Interviewer: The target is a DUF1194 domain-containing protein from Alphaproteobacteria: MRTKGIGVWVAALAIGALPAGAETRVDLELVLAIDASASVDPNEFALQVGGIASAVRDPEVQSAIAAGPVGRIAVAAIVWADATLRKQPGPWFVVDDAASAEAFAVHIESFYRRISGGTGLGSGIAEAIRLMERNGIDGIRRVVDVSGDGIETPPRENVLTLPDARGMAIGRGITVNGLAILNDVPDLDDYYRREVLVGQGAFVMAASDYDDFADAFRRKLLREIEDRPPVSRRPGAGRVDTALADPPCGSC

Here is the starting nanobody, numbered sequentially along its chain: QVQLQESGGGLVQAGGSLRLSCAGSGRTSSIILVAWFRQAPGKEREFVSSIDWIDGITVYRDSVKGRFTIARDNAANAVYLQMNSLKPEDTAVYYCAAVTQGPPKAYWGQGTQVTVSS

Backbone model:
Amino acid sequence: MRTKGIGVWVAALAIGALPAGAETRVDLELVLAIDASASVDPNEFALQVGGIASAVRDPEVQSAIAAGPVGRIAVAAIVWADATLRKQPGPWFVVDDAASAEAFAVHIESFYRRISGGTGLGSGIAEAIRLMERNGIDGIRRVVDVSGDGIETPPRENVLTLPDARGMAIGRGITVNGLAILNDVPDLDDYYRREVLVGQGAFVMAASDYDDFADAFRRKLLREIEDRPPVSRRPGAGRVDTALADPPCGSC
Amino acid sequence: QVQLQESGGGLVQAGGSLRLSCAGSGRTSSIILVAWFRQAPGKEREFVSSIDWIDGITVYRDSVKGRFTIARDNAANAVYLQMNSLKPEDTAVYYCAAVTQGPPKAYWGQGTQVTVSS
């Protein structure tokens, strides 16, 4: 006469245990990985941090952030150089308006380097990925934006390599985009396409030199924020009269 | 929530010294960085120096390194910029900025004029 299930009793206890508002939702978690290897002189480093600050102050960039479904991003910067050296992480900033963009811009303008040495791309990317772990942020997309002017210095024992870092990104669903500064290695952007990029729709932007960095970075940042796939060109019924008519890519 | 007041500006001859002060009031416990910027007439605002509130690391623009010193005084809730060997090109309005993180904001003082005459 009184054998009904107890399922209602358990549900009440589960509701009381749920975490409330522990994570900040954002459209994009973005780590900016800034090259401080020996080939980067003090003026060139200043051009990187100044270009990043200028980009986040740009009204077009701020409008793109606000236009997202959540309307905010989370951004952090990290300075990397030799694979054996401790990276220099900065704090996370949630950017959703001119005031929060200004906070990040002022902070990035004060960035410094205390490291130099070889081009530890793999170790730099790996540490950028680690910054996204347990950061209290829940991003729809997670992206590492690595900039640099050289190919990976051949690693020695006990350092994370570029293949290791790519494996970490793949396993975590993290996109790796590149900004290749071509002042020392003229086809560094081709190297980035082969060895650095991770994820469907990942891309590299080229800067001819550090004087071109600010413009290249602004364009790259806009593309990362807008989350737009490359525009697919659909050939007409006849042949498209350009060498750029996009053939099917088996892996796209 | 954070209010900053600069003082110590004025007119000085080349080779002279000034000490700028940035006094903070309000909710200053969330500050992670204090920086000095300057803006000369017809120029864009530029970074001068900063001090990190967590690790105490100081940074200087190359053109002021060795001439300017940033320091904090926790007891006075203030940051100072000691400016030595002043040059006419140091003439600008000097602004103090504080960066917070909970929430992320930059707070600016109203500026103090520094004029270096030859």

Designer: All structures and effects here come from comparing computer-predicted interfaces, and none is measured.

Interviewer: The first variant combines I57R in CDR2 with P104V in CDR3. I57 rests against target Y112 and R114, and P104 against target F93. What happens?

Designer: It ranks far lower than the start, with no reliable binding pose. The new arginine may be repelled by target R114, though either substitution could be responsible.

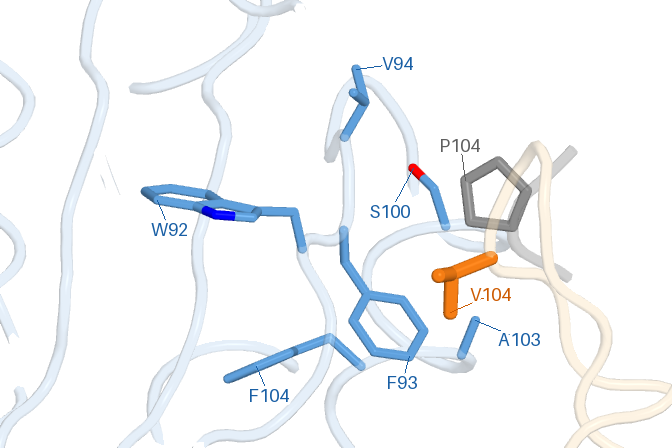
P104V on the earlier pose near target F93, V94 and S100, with the old side chain gray, the new one orange and target residues blue. Only one of the repeated predictions is pictured each time, with dashes for its possible hydrogen bonds; the discussion ignores those that don't recur across predictions.

Interviewer: What about L33E alone? That CDR1 leucine contacts target S110.

Designer: It is a large predicted loss, and the nanobody's placement becomes uncertain. This spot probably suits a nonpolar side chain and makes a charge costly to bury.

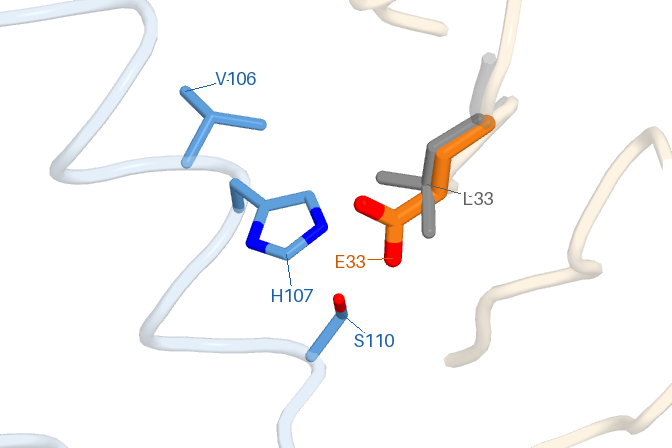
L33E on the earlier pose, beside target V106, H107 and S110.

Interviewer: Suppose L33V comes with V99I. L33 meets target S110, while V99 in CDR3 sits against target F93, A103 and V106.

Designer: The pair is predicted to bind much more weakly, and no dependable pose emerges. Both substitutions keep nonpolar chemistry, which suggests that shape matters at one or both positions.

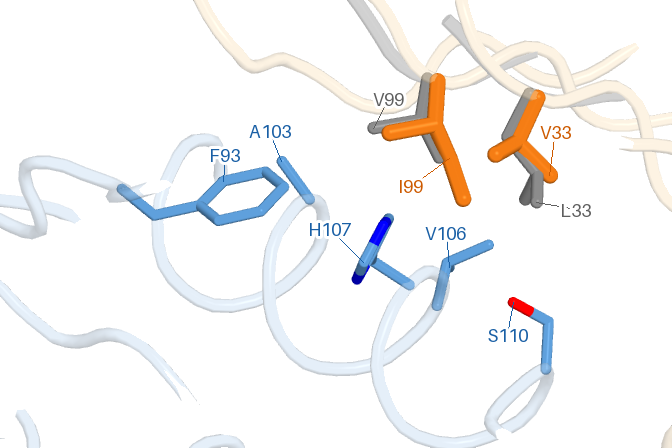
L33V and V99I on the earlier pose, with target F93, A103, V106 and S110.

Interviewer: How do I31L in CDR1 and W53L in CDR2 fare? Neither original residue touches the target consistently.

Designer: This variant ranks higher and becomes the running best. Neither leucine makes a lasting contact either, so the contacts don't explain the gain or say which substitution matters.

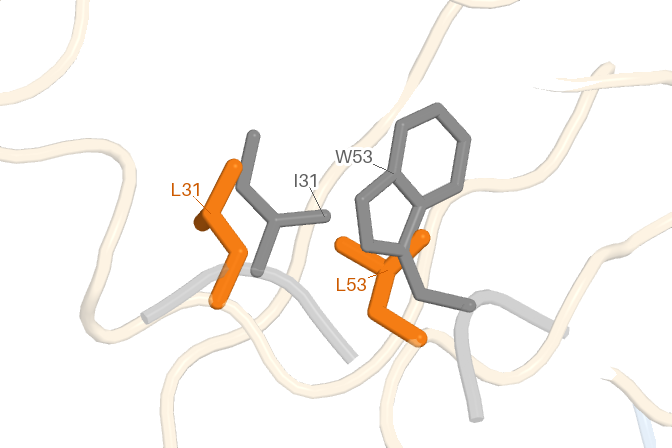
I31L and W53L, with no target residue near enough to show.

Interviewer: Next are L33F and V99A. In the running best, L33 touches target H107 and S110, and V99 touches target F93, A103 and V106.

Designer: They are expected to reduce affinity sharply. The pose is unresolved, but phenylalanine may crowd its site, and alanine may leave a gap over the target's nonpolar patch.

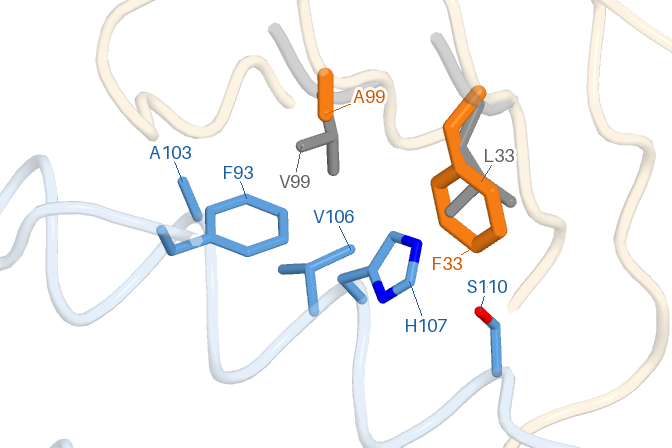
L33F and V99A on the earlier pose, facing target F93, V106, H107 and S110.

Interviewer: What about S50G with V59S, both in CDR2? S50 only grazes target S110, and V59 lies against target Y112.

Designer: That is a predicted gain, and both are carried forward. S59 keeps the contact with target Y112 and adds a hydrogen bond to the backbone of target S110, while G50 has no stable contact. Elsewhere, binder I32 picks up target F93, and binder I57 regains target R114. The new hydroxyl plausibly helps, although this pair alone cannot establish that.

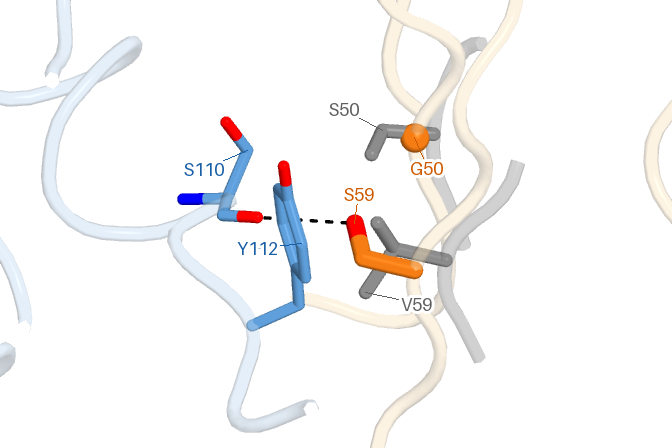
S50G and V59S beside target S110 and Y112.

Interviewer: And S59V by itself? It replaces the serine that bonds to target S110 and touches target Y112.

Designer: It ranks lower, so serine stays. Valine still reaches target Y112, but its side chain cannot form the hydrogen bond. With nothing else substituted, this supports a real contribution from the hydroxyl in the predicted interface.

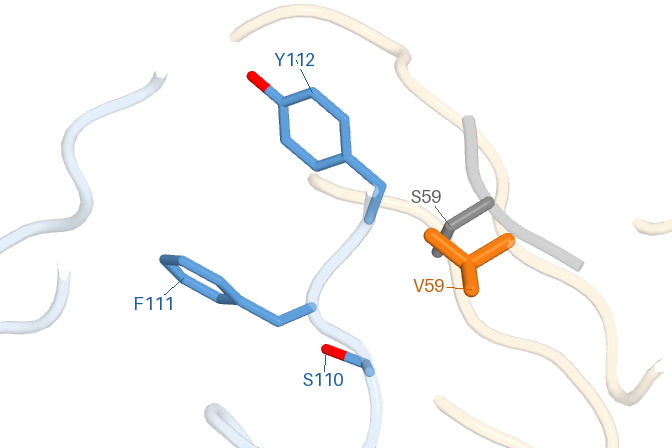
S59V with target S110, F111 and Y112.

Interviewer: A97 in CDR3 just brushes target V106. What does A97M do?

Designer: It is predicted to be very harmful, leaving no convincing pose. Methionine probably needs more room than is available: a light contact need not mean a cavity waiting to be filled.

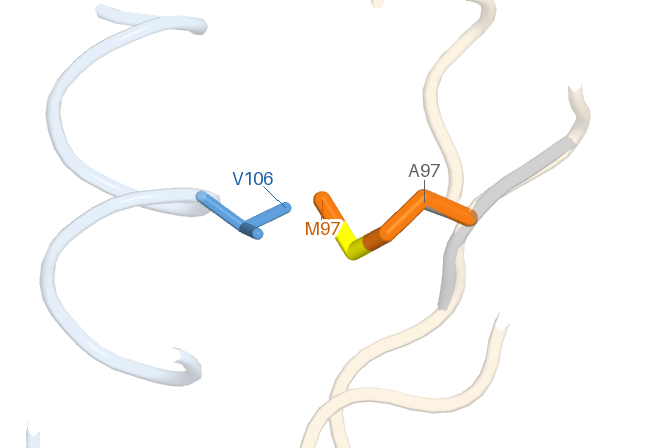
A97M on the earlier pose, next to target V106.

Interviewer: Now S59V comes with K105R in CDR3. S59 engages target S110 and Y112, while K105 scarcely reaches target A99 and A103.

Designer: The ranking is essentially unchanged, and the running best stays. V59 touches target Y112 without the bond to target S110, R105 settles against target A99, and binder I32 loses target F93. Since S59V alone ranks lower, the arginine seems to compensate, perhaps through its added packing.

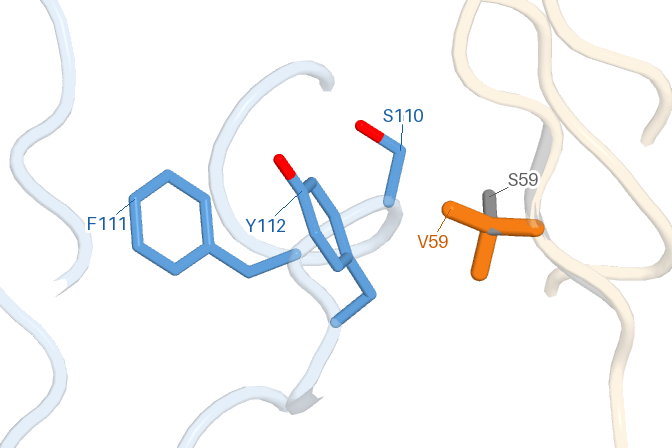
S59V near target S110, F111 and Y112, with the old binder overlaid on the new pose.

Interviewer: How about S59T with Q101A? S59 has those same contacts, and Q101 in CDR3 hydrogen-bonds to the backbone of target W92.

Designer: This one ranks far lower. T59 preserves serine's contacts. A101 lies against target P91 and F93, and binder A106 gains target A103, but the bond to target W92 disappears. That missing bond is the likelier cause, though threonine's extra methyl could also cost something.

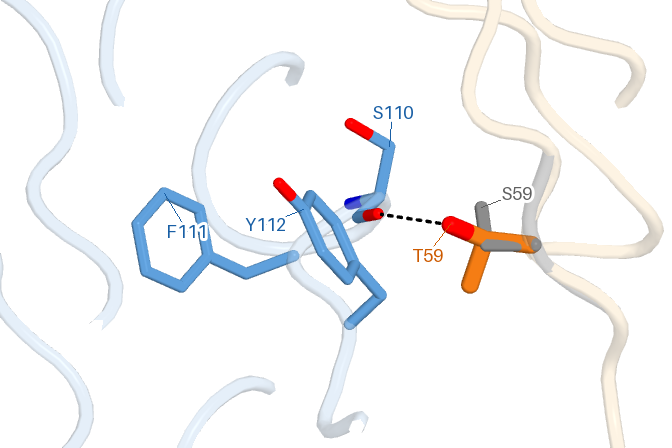
S59T near target S110, F111 and Y112, with the old binder overlaid on the new pose.

Interviewer: Take I57S with A106T. I57 currently contacts target R114, and A106 in CDR3 contacts target E102.

Designer: Much weaker binding is predicted, without a trustworthy pose. Serine may give up useful packing, or the branched threonine may crowd the target helix. The pair cannot separate those possibilities.

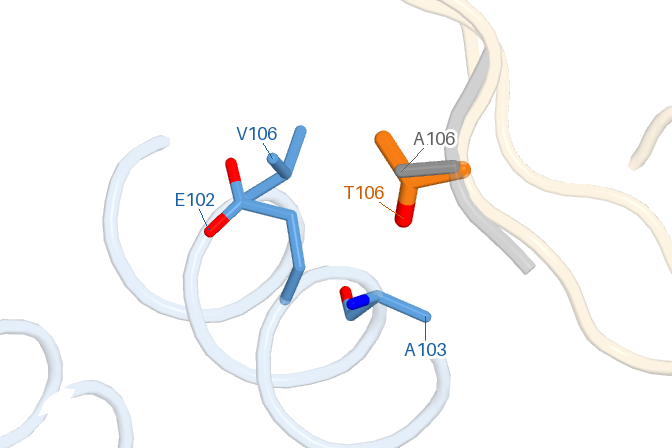
A106T on the earlier pose, against target E102, A103 and V106.

Interviewer: What follows from L33P and P104Y? L33 nestles against target V106, H107 and S110, and P104 against target F93, V94 and S100.

Designer: A large predicted loss, with no clear placement on the target. Proline could distort CDR1, while tyrosine adds bulk and removes a backbone restraint from CDR3.

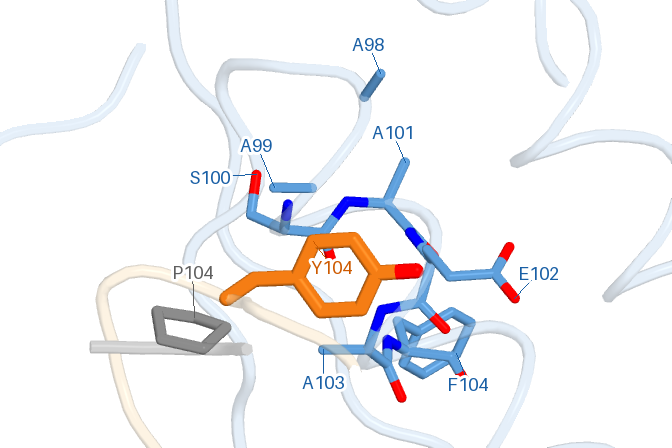
P104Y on the earlier pose, near target A99, S100 and A103.

Interviewer: And I57M with S59R? I57 leans on target R114, while S59 bonds to target S110 and touches target Y112.

Designer: They are expected to reduce affinity greatly. M57 keeps target R114, and R59 keeps serine's contacts while adding target F111. However, R59 also brings positive charge close to target R114. The pose shifts, with binder A106 gaining target V106 and binder P104 losing target V94. Repulsion may outweigh the extra packing, though methionine's share is unknown.

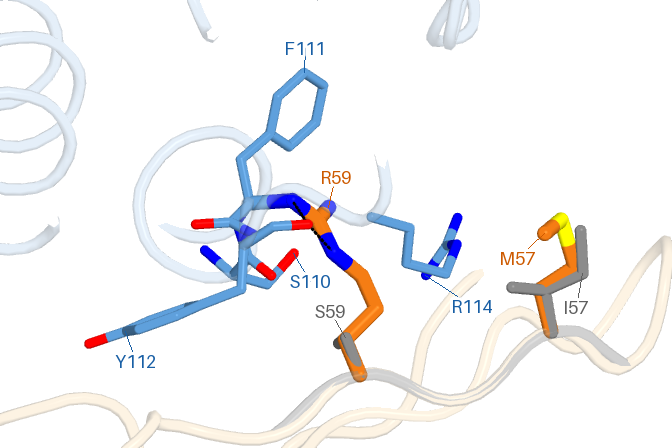
I57M and S59R with target S110, F111, Y112 and R114, with the old binder overlaid on the new pose.

Interviewer: G102 in CDR3 has no persistent target contact. What about G102I?

Designer: It is predicted to bind more tightly and becomes the running best. Isoleucine makes no persistent contact either, and binder P104 loses target F93, so the contacts offer no explanation. Replacing a flexible glycine might steady the loop.

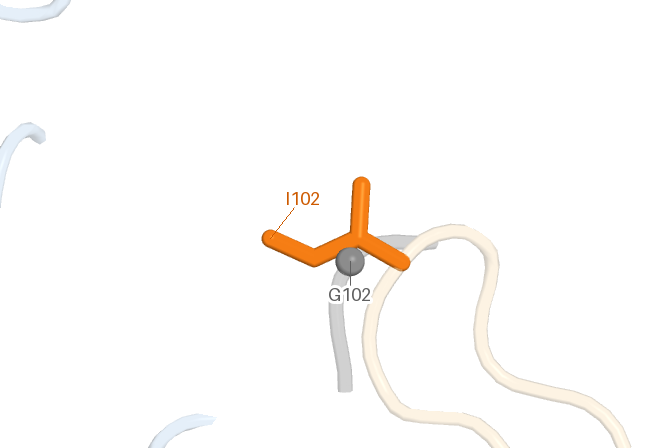
G102I, with no target residue close enough to draw.

Interviewer: How does Q101P with P104N compare? Q101 bonds to the backbone of target W92, and P104 now rests on target V94 and S100.

Designer: It ranks far lower. N104 touches target F93 and S100 and hydrogen-bonds to the backbone of target V94, but P101 makes no consistent contact, and binder L33 loses target H107. As with Q101A, losing the bond to target W92 is a plausible cause, although neither variant isolates it. Relocating a proline may also reshape the loop.

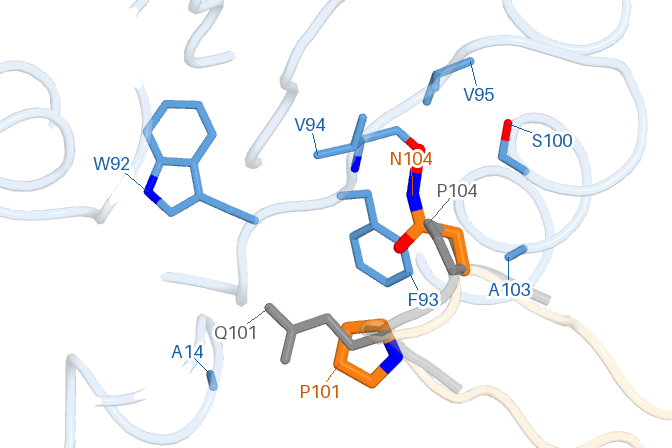
Q101P and P104N with target W92, F93, V94 and S100.

Interviewer: What about I57Q with P104R? Here I57 touches target Y112, and P104 touches target V94 and S100.

Designer: The combination is predicted to be strongly harmful, and its binding geometry is uncertain. Both substitutions put flexible polar side chains in place of nonpolar ones, which may undermine packing at either site.

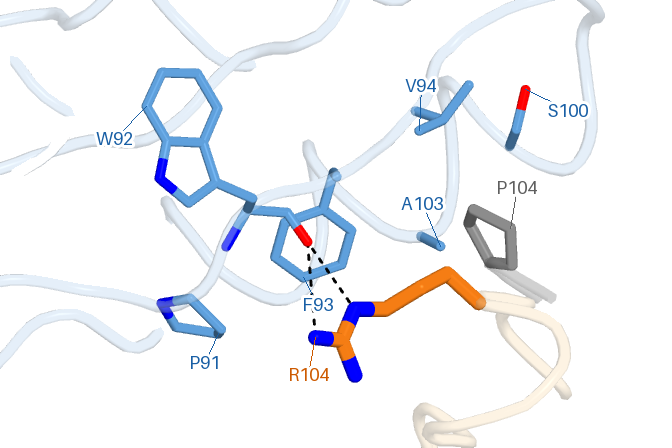
P104R near target F93, V94, S100 and A103.

Interviewer: Which design is best overall?

Designer: The one carrying I31L, S50G, W53L, V59S and G102I. It ranks far higher than the start, and its interface is predicted with confidence.

Its sequence is: QVQLQESGGGLVQAGGSLRLSCAGSGRTSSLILVAWFRQAPGKEREFVSGIDLIDGITSYRDSVKGRFTIARDNAANAVYLQMNSLKPEDTAVYYCAAVTQIPPKAYWGQGTQVTVSS

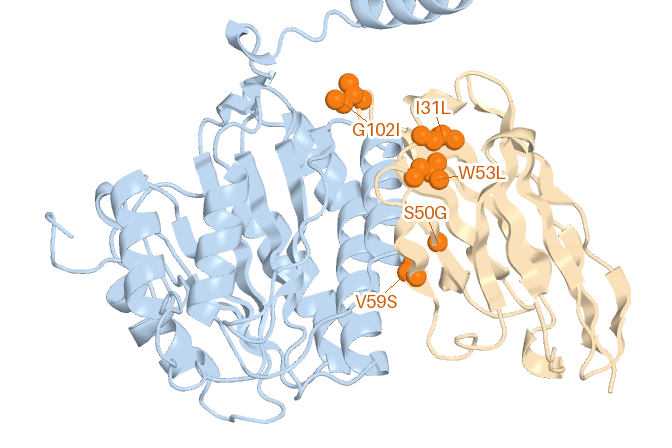
The final complex, with the target pale blue, the binder pale orange and side chains that differ from the start as orange spheres.

Interviewer: What does this target want from a binder?

Designer: The predictions favor a closely fitted, mostly nonpolar surface against the target's helix and neighboring strand. Binder L33 covers target V106, H107 and S110, binder V99 covers target F93, A103 and V106, and binder I32 meets target F93 and H107. The nanobody's framework residues F37, F47 and W108 extend that packing along the helix. Binder R45 forms a salt bridge with target E102, despite lying near target R57, and binder D62 touches target P42. No variant tests these framework contacts.

Around that core, the predictions favor hydrogen bonds to the target backbone, from a small serine at binder position 59 to target S110 and from glutamine at binder position 101 to target W92. They also favor keeping binder A97 small and retaining binder I57, P104 and A106, although those three, like V99 and Q101, are only substituted in pairs. Positions without direct contacts matter too, as G102I and the I31L and W53L pair show.

They argue against a negative charge at binder position 33 and bulk at 97. More tentatively, they discourage reshaping binder 33 or 99, giving up the bond to target W92, and placing positive charge beside target R114.